Student: The target is the Z-binding domain of human double-stranded RNA-specific adenosine deaminase: FLDMAEIKEKICDYLFNVSDSSALNLAKNIGLTKARDINAVLIDMERQGDVYRQGTTPPIWHLTD

The starting design is a 91-residue minibinder: MSEEEEKERLRRQIRERYVMIAKMGKELVRKLEAKGEAGREEIERIALLVFFAEIALYLSKDPQISPESLRMLLSDVEEILEEIARALAAQ

Co-folded model of the target and the binder:
Amino acid sequence: FLDMAEIKEKICDYLFNVSDSSALNLAKNIGLTKARDINAVLIDMERQGDVYRQGTTPPIWHLTD
Amino acid sequence: MSEEEEKERLRRQIRERYVMIAKMGKELVRKLEAKGEAGREEIERIALLVFFAEIALYLSKDPQISPESLRMLLSDVEEILEEIARALAAQ
């Protein structure tokens, strides 16, 4: 079981080192299986200004510069 | 419907799903505890699902959250509820 801080760290590492990404692709690459496991974390990070999204089908998440 | 009216409807739906998730999750955990060690791994999985639903509820209360984010959170809690309900029915 990953905690919130670990999930956020893995999200940042993937977006910085690999690519902008959908929630589903992020979840698969950080050891989770479904977008629902990560959407709330991404939205929380967005609230704090750490990420932003583009598009809706599906949204593509980016690190804020 | 105005954006603020849509947001309030979505918040109510998320809260309603969360209440069901918490109630059914507690019942499911009690049944799994009766299995001793055989139920431990599933209890941890259910606790994780309830945790994600709690985060969704927390975020839904943010006055600045977008309707789009609320729709994503509602979809997530609906999936969690379905999974818990299915697991409870299997007991």
């Amino acid at each position: 079981f990953l905690d919130m801080a670990e999930i956020k760290e893995k999200i940042c590492d993937y977006l910085f080192n690999v690519s902008d990404s959908s929630a589903l692709n992020l979840a698969k690459n950080i050891g989770l299986t479904k977008a629902r496991d990560i959407n709330a974390v991404l939205i929380d990070m967005e609230r704090q200004g750490d990420v932003y999204r583009q598009g809706t089908t599906p949204p593509i998440w980016h690190l804020t510069d | 419907m105005s954006e603020e009216e849509e947001k309030e409807r979505l918040r109510r739906q998320i809260r309603e799903r969360y209440v069901m998730i918490a109630k059914m999750g507690k019942e499911l955990v009690r049944k799994l505890e009766a299995k001793g060690e055989a139920g431990r791994e599933e209890i941890e999985r259910i606790a994780l699902l309830v945790f994600f639903a709690e985060i969704a509820l927390y975020l839904s209360k943010d006055p600045q959250i977008s309707p789009e984010s609320l729709r994503m959170l509602l979809s997530d809690v609906e999936e969690i509820l379905e999974e818990i309900a299915r697991a409870l029915a299997a007991q």

How does it sit on the target?

Tutor: All structures and outcomes here come from comparing computed models, not from measurement. On the binder's second helix, L48, F52, I55 and L59 lie along a target surface that includes F1, M4, D37, A40 and I43. Binder D62, in the following loop, forms a salt bridge with target R47. On the third helix, S69 and D76 hydrogen-bond to target R53 and N39 respectively, while E79 and E83 pair with target R36.

Student: Is the interaction likely to be reinforced by the binder substitution D62Q?

Tutor: No, likely undermined severely. Glutamine is polar but neutral, so it cannot reproduce this loop residue's salt bridge with target R47. The binder no longer has a reliable placement, which suggests that the charge helps anchor it.

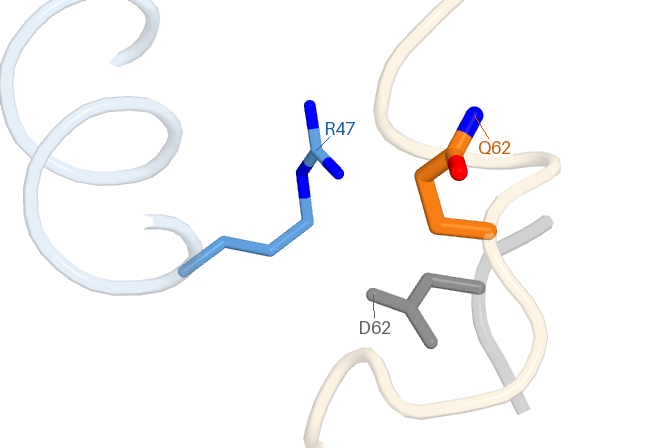
D62Q near target R47, with the old side chain in gray, the new one in orange and the target in blue. Dashes in these pictures mark polar contacts in a single prediction; the description keeps to bonds found in a majority of the models.

Student: Does D76Y+E83Y weaken or strengthen predicted binding?

Tutor: It weakens it greatly, and the modelled pose becomes uncertain. Two bulky, neutral rings replace the third-helix acids that engage target N39 and R36. Lost charge or crowding could be responsible, and neither substitution can be singled out.

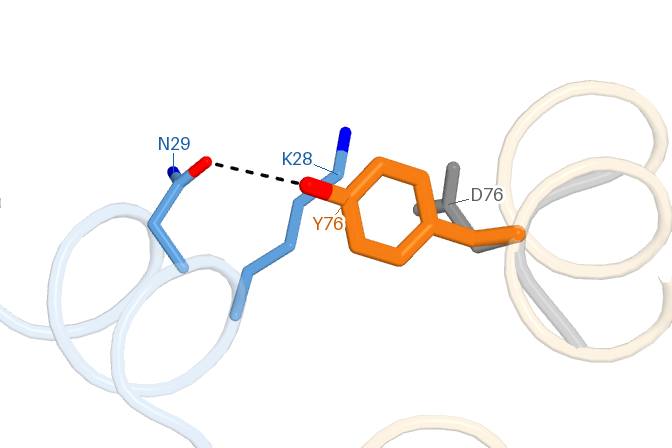
D76Y with target K28 and N29, the old binder overlaid on the new pose.

Student: How would F52K+M72Y change the interaction?

Tutor: It would be expected to weaken it. Binder F52 rests against target D37, and binder M72 against target N39. Lysine might seem a natural partner for aspartate, but no dependable pose emerges to support that pairing. Losing the ring at 52 or adding one at 72 may spoil the fit.

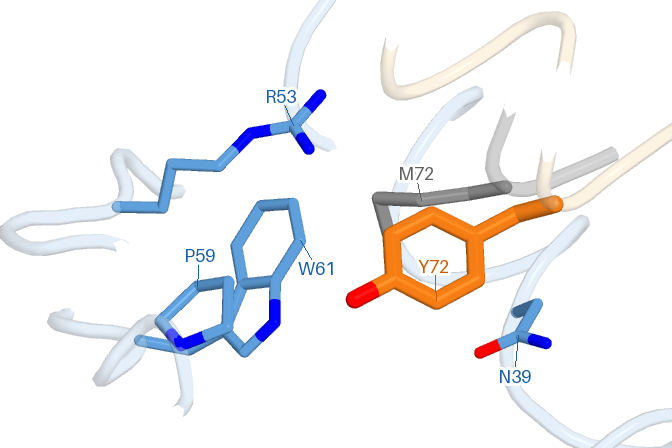
M72Y with target N39, R53, P59 and W61.

Student: Which better describes D62N+E79R: a stronger binder than the best design so far, or a weaker one?

Tutor: A far weaker one in the prediction, with no trustworthy placement. Asparagine removes the charge facing target R47, and arginine reverses the one facing target R36, so both salt bridges are presumably forfeited.

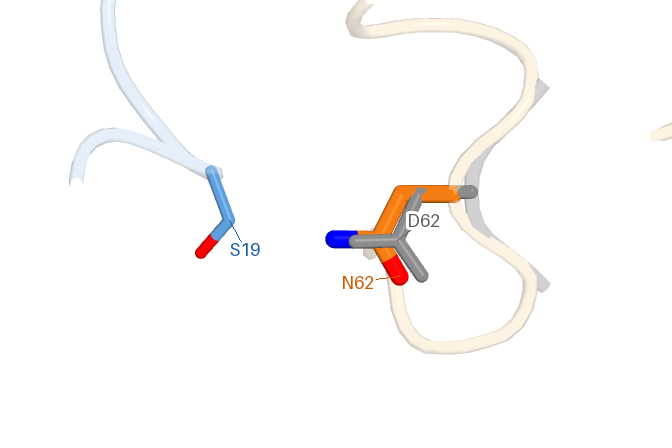
D62N with target S19, the old binder overlaid on the new pose.

Student: What is the predicted binding consequence of E79R alone?

Tutor: Decline, and a steep one. This substitution is enough by itself to unsettle the pose. It probably turns attraction to target R36 into repulsion.

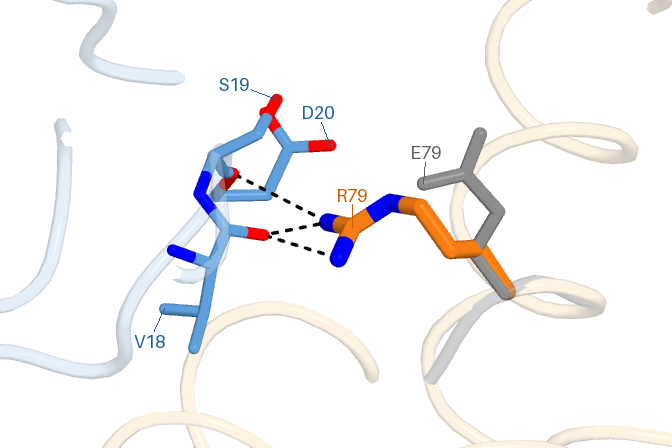
E79R with target V18, S19 and D20, the old binder overlaid on the new pose.

Student: Would you keep S69K or drop it?

Tutor: Drop it; predicted binding suffers badly. The small serine fits against target I43 and hydrogen-bonds to target R53. Lysine leaves the docking in doubt, perhaps because it is too long and brings positive charge toward that arginine.

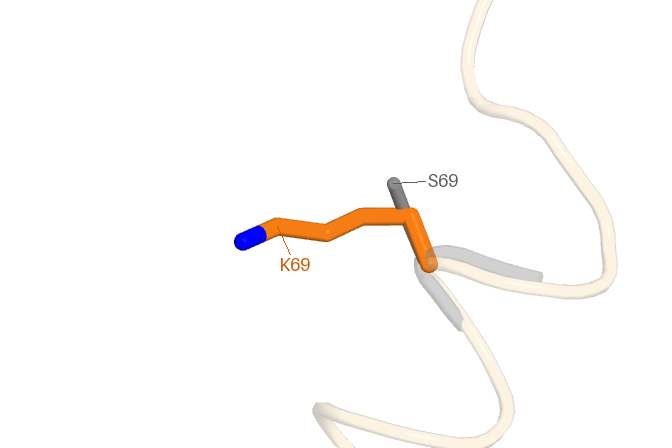
S69K, the old binder overlaid on the new pose, with no target residue close enough to draw.

Student: Is S69E+I80K likely to reinforce the interaction?

Tutor: No, it likely undermines it sharply, leaving no convincing pose. Glutamate could in principle pair with target R53, but may not fit where serine does. Lysine also puts a positive charge where binder I80 touches target R36. Either could do the damage.

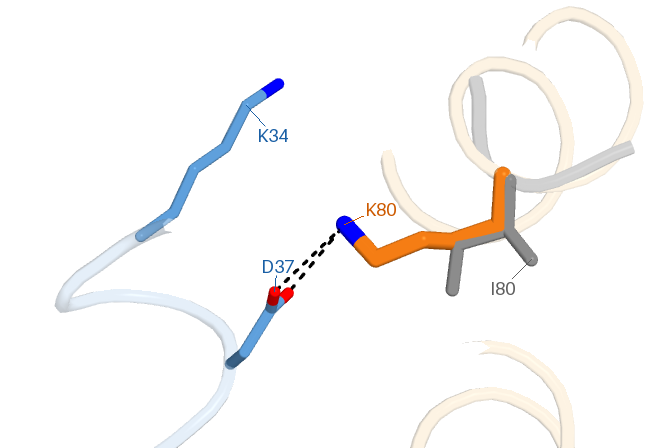
I80K with target K34 and D37, the old binder overlaid on the new pose.

Student: Does R12S+E68S weaken or strengthen binding?

Tutor: Neither; predicted binding is about steady, so the starting design stays. Binder position 12, on the first helix, has no lasting target contact either way. On the third helix, E68 only grazes target R53 and T56, whereas serine hydrogen-bonds to R53. Binder Y58 gains a hydrogen bond to target R47 and binder E79 a salt bridge to target K34, while binder L59 loses touch with R47. New contacts need not add up to a gain.

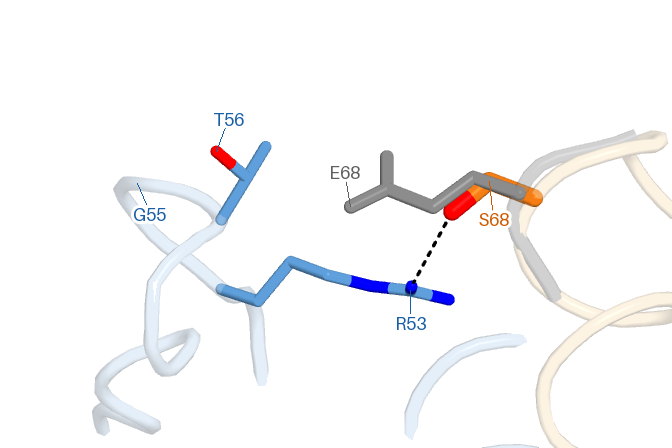
E68S with target R53, G55 and T56.

Student: How would I55L change the interaction?

Tutor: It would strengthen it, by the prediction, and this becomes the best design so far. Leucine keeps this second-helix position against target M4 and A40 and also reaches target V41. It is the same size as isoleucine but branches farther from the backbone, which seems to suit this hydrophobic patch.

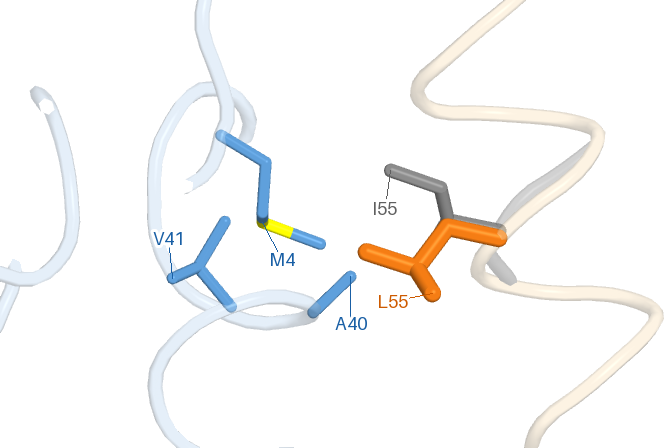
I55L with target M4, A40 and V41.

Student: With L55 in place, does F52N make a stronger binder or a weaker one?

Tutor: A much weaker one, as modelled. The ring at this stage lies against target I7 and D37, and with asparagine the binder finds no settled position. A small polar group probably cannot replace that broad packing surface.

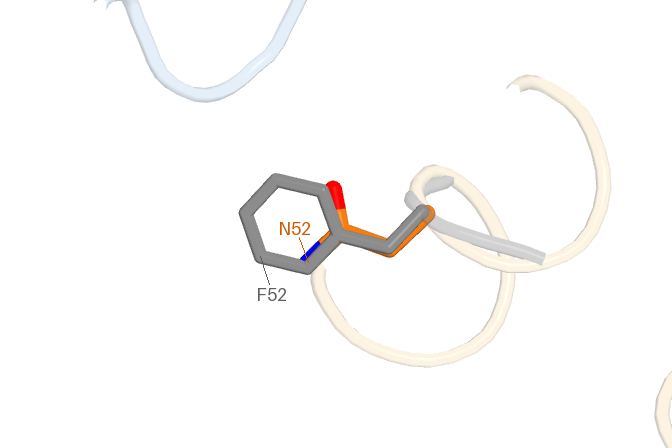
F52N, the old binder overlaid on the new pose, with no target residue close enough to draw.

Student: What verdict describes the expected effect of F51W on binding?

Tutor: Decline. On the second helix, F51 touches target M4, and tryptophan adds target I7. Binder Y58 also gains a hydrogen bond to target R47, but binder L59 and E79 lose their packing against target R47 and R36 respectively. The larger ring may shift the rest of the interface.

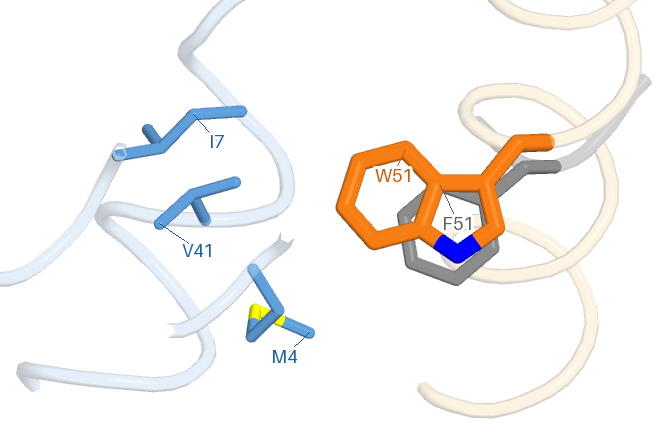
F51W with target M4, I7 and V41.

Student: Would you keep L48V or drop it?

Tutor: Keep it; predicted binding improves slightly. In the best design so far, this second-helix leucine only brushes target L2. Valine sits against that residue, and binder F51 now meets it too, so the shorter side chain may allow a closer approach.

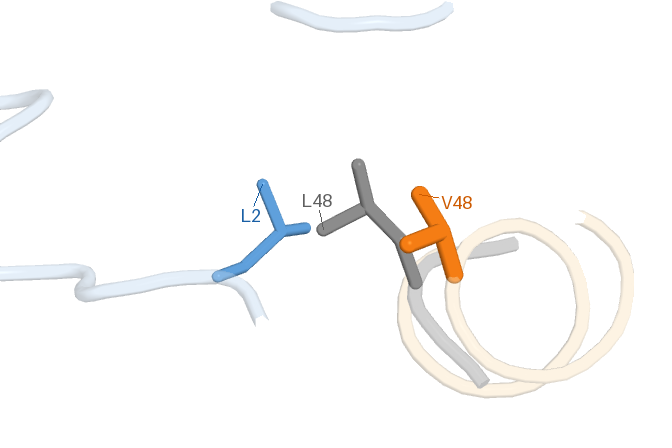
L48V with target L2.

Student: On the design carrying L48V+I55L, is D62W likely to reinforce the interaction?

Tutor: No, it likely undermines it heavily, and the placement becomes unreliable. Tryptophan cannot form the salt bridge with target R47. Since the much smaller glutamine also fares badly, lost charge is the simplest shared explanation.

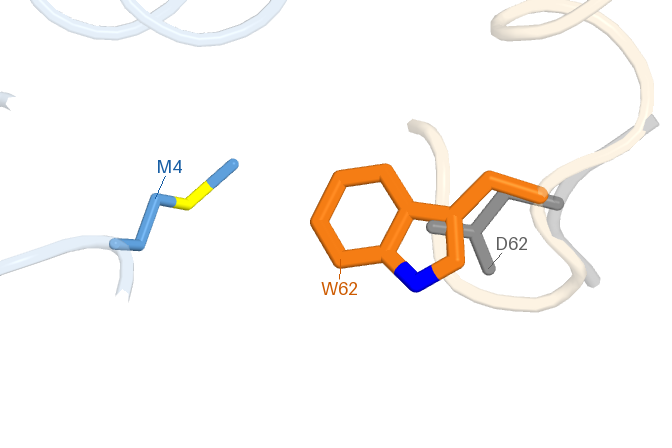
D62W with target M4, the old binder overlaid on the new pose.

Student: Does V19M weaken or strengthen binding?

Tutor: Neither; computed binding holds about level, and V19 stays. Neither side chain at this first-helix position makes sustained contact with the target. Binder F51 loses its contact with target L2, at no evident cost.

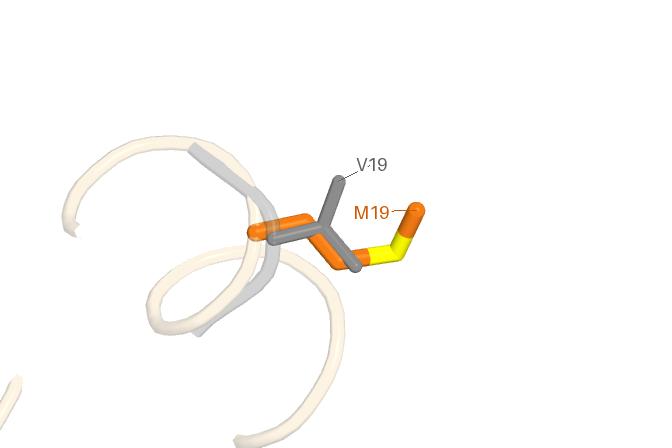
V19M, with no target residue close enough to draw.

Student: How would L59Y change the interaction?

Tutor: It would be predicted to weaken it greatly. This second-helix leucine nestles among target A40, I43, D44 and R47. With tyrosine the pose is doubtful, plausibly because a long, rigid ring overfills that space.

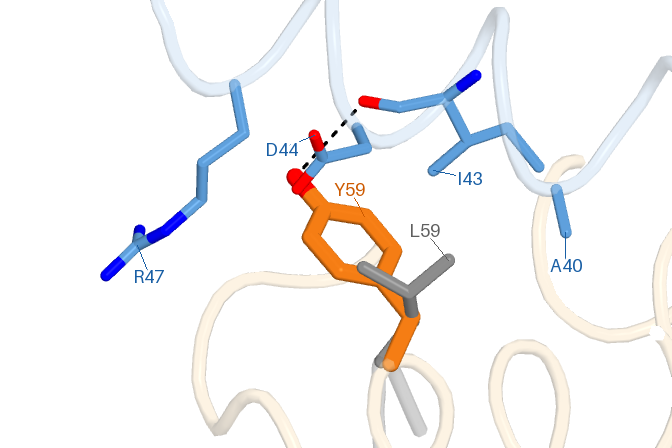
L59Y with target A40, I43, D44 and R47.

Student: Is V48M+E79D a stronger binder than the best design so far, or a weaker one?

Tutor: A slightly stronger one in the prediction, so both substitutions carry forward. Aspartate preserves the salt bridges that glutamate now makes with target K34 and R36. Methionine gives up valine's contact with target L2 and only skims target F1. Binder F51 also leaves L2, while binder F52 gains contact with target I7. These exchanges don't clearly explain the gain or show which substitution supplies it.

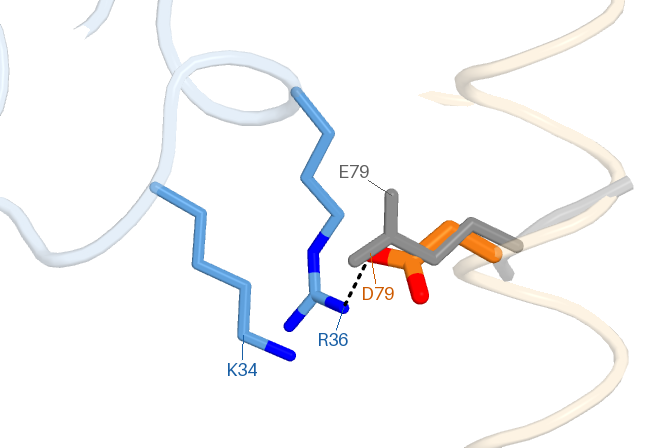
E79D with target K34 and R36.

Student: What does F51W do to predicted binding on this background?

Tutor: Decline. Tryptophan keeps target M4 and adds target L2 and D3. As in the earlier round, binder Y58 gains a hydrogen bond to target R47 while binder L59 parts from it, again suggesting that bulk here disturbs the fit elsewhere.

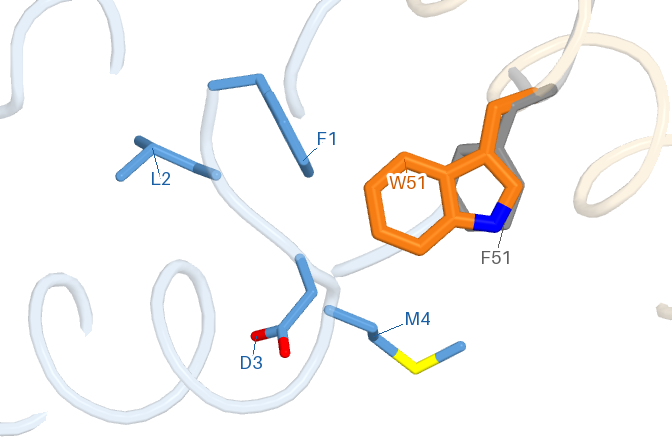
F51W with target F1, L2, D3 and M4.

Student: Would you keep I65M or drop it?

Tutor: Drop it; modelled binding suffers. The binder's loop isoleucine has no regular target contact, whereas methionine reaches target I43 and R47. However, binder D79 loses its packing against target R36, so the local gain may come at the third helix's expense.

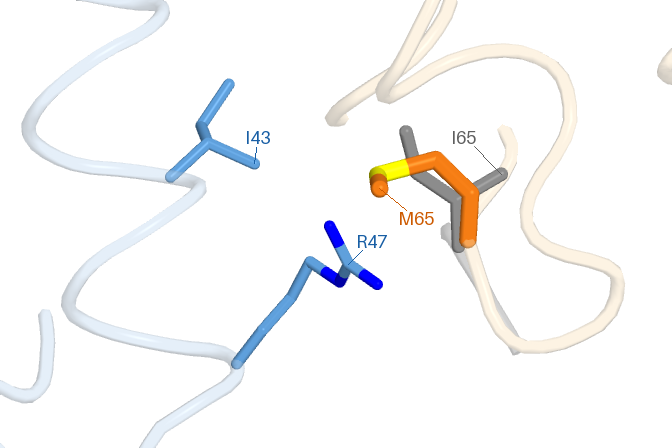
I65M with target I43 and R47.

Student: Which design comes out best overall?

Tutor: The one carrying L48M+I55L+E79D relative to the start: MSEEEEKERLRRQIRERYVMIAKMGKELVRKLEAKGEAGREEIERIAMLVFFAELALYLSKDPQISPESLRMLLSDVEDILEEIARALAAQ

Its predicted binding is far better than the starting design's, though confidence in the interface is only moderate. Binder R45 lies near target R36, a possible source of repulsion.

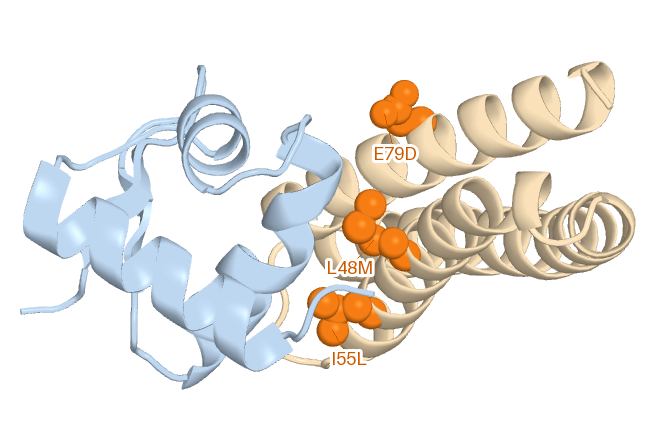
The whole final complex, with the target pale blue, the binder pale orange and the side chains that differ from the start as orange spheres.

Student: What does this target want from a binder?

Tutor: The predictions favor closely fitted hydrophobic side chains on the second helix: leucine at 55 against target M4, A40 and V41, leucine at 59 against target A40 and I43, and phenylalanines at 51 and 52. Around these, they favor acids facing the target's basic residues, with binder D62 at target R47, binder D79 at target K34 and R36, and binder E83 also at R36. A small serine suits position 69, beside target R53. Binder M72, L73, D76 and I80 complete the interface, though, like E83, none is tested alone.

They disfavor neutralizing binder position 62, reversing the charge at 79, putting lysine at 69, making 52 polar, or placing larger rings at 51 or 59. Extra contact, as with methionine at 65, appears to count for less than preserving the fit across the whole site.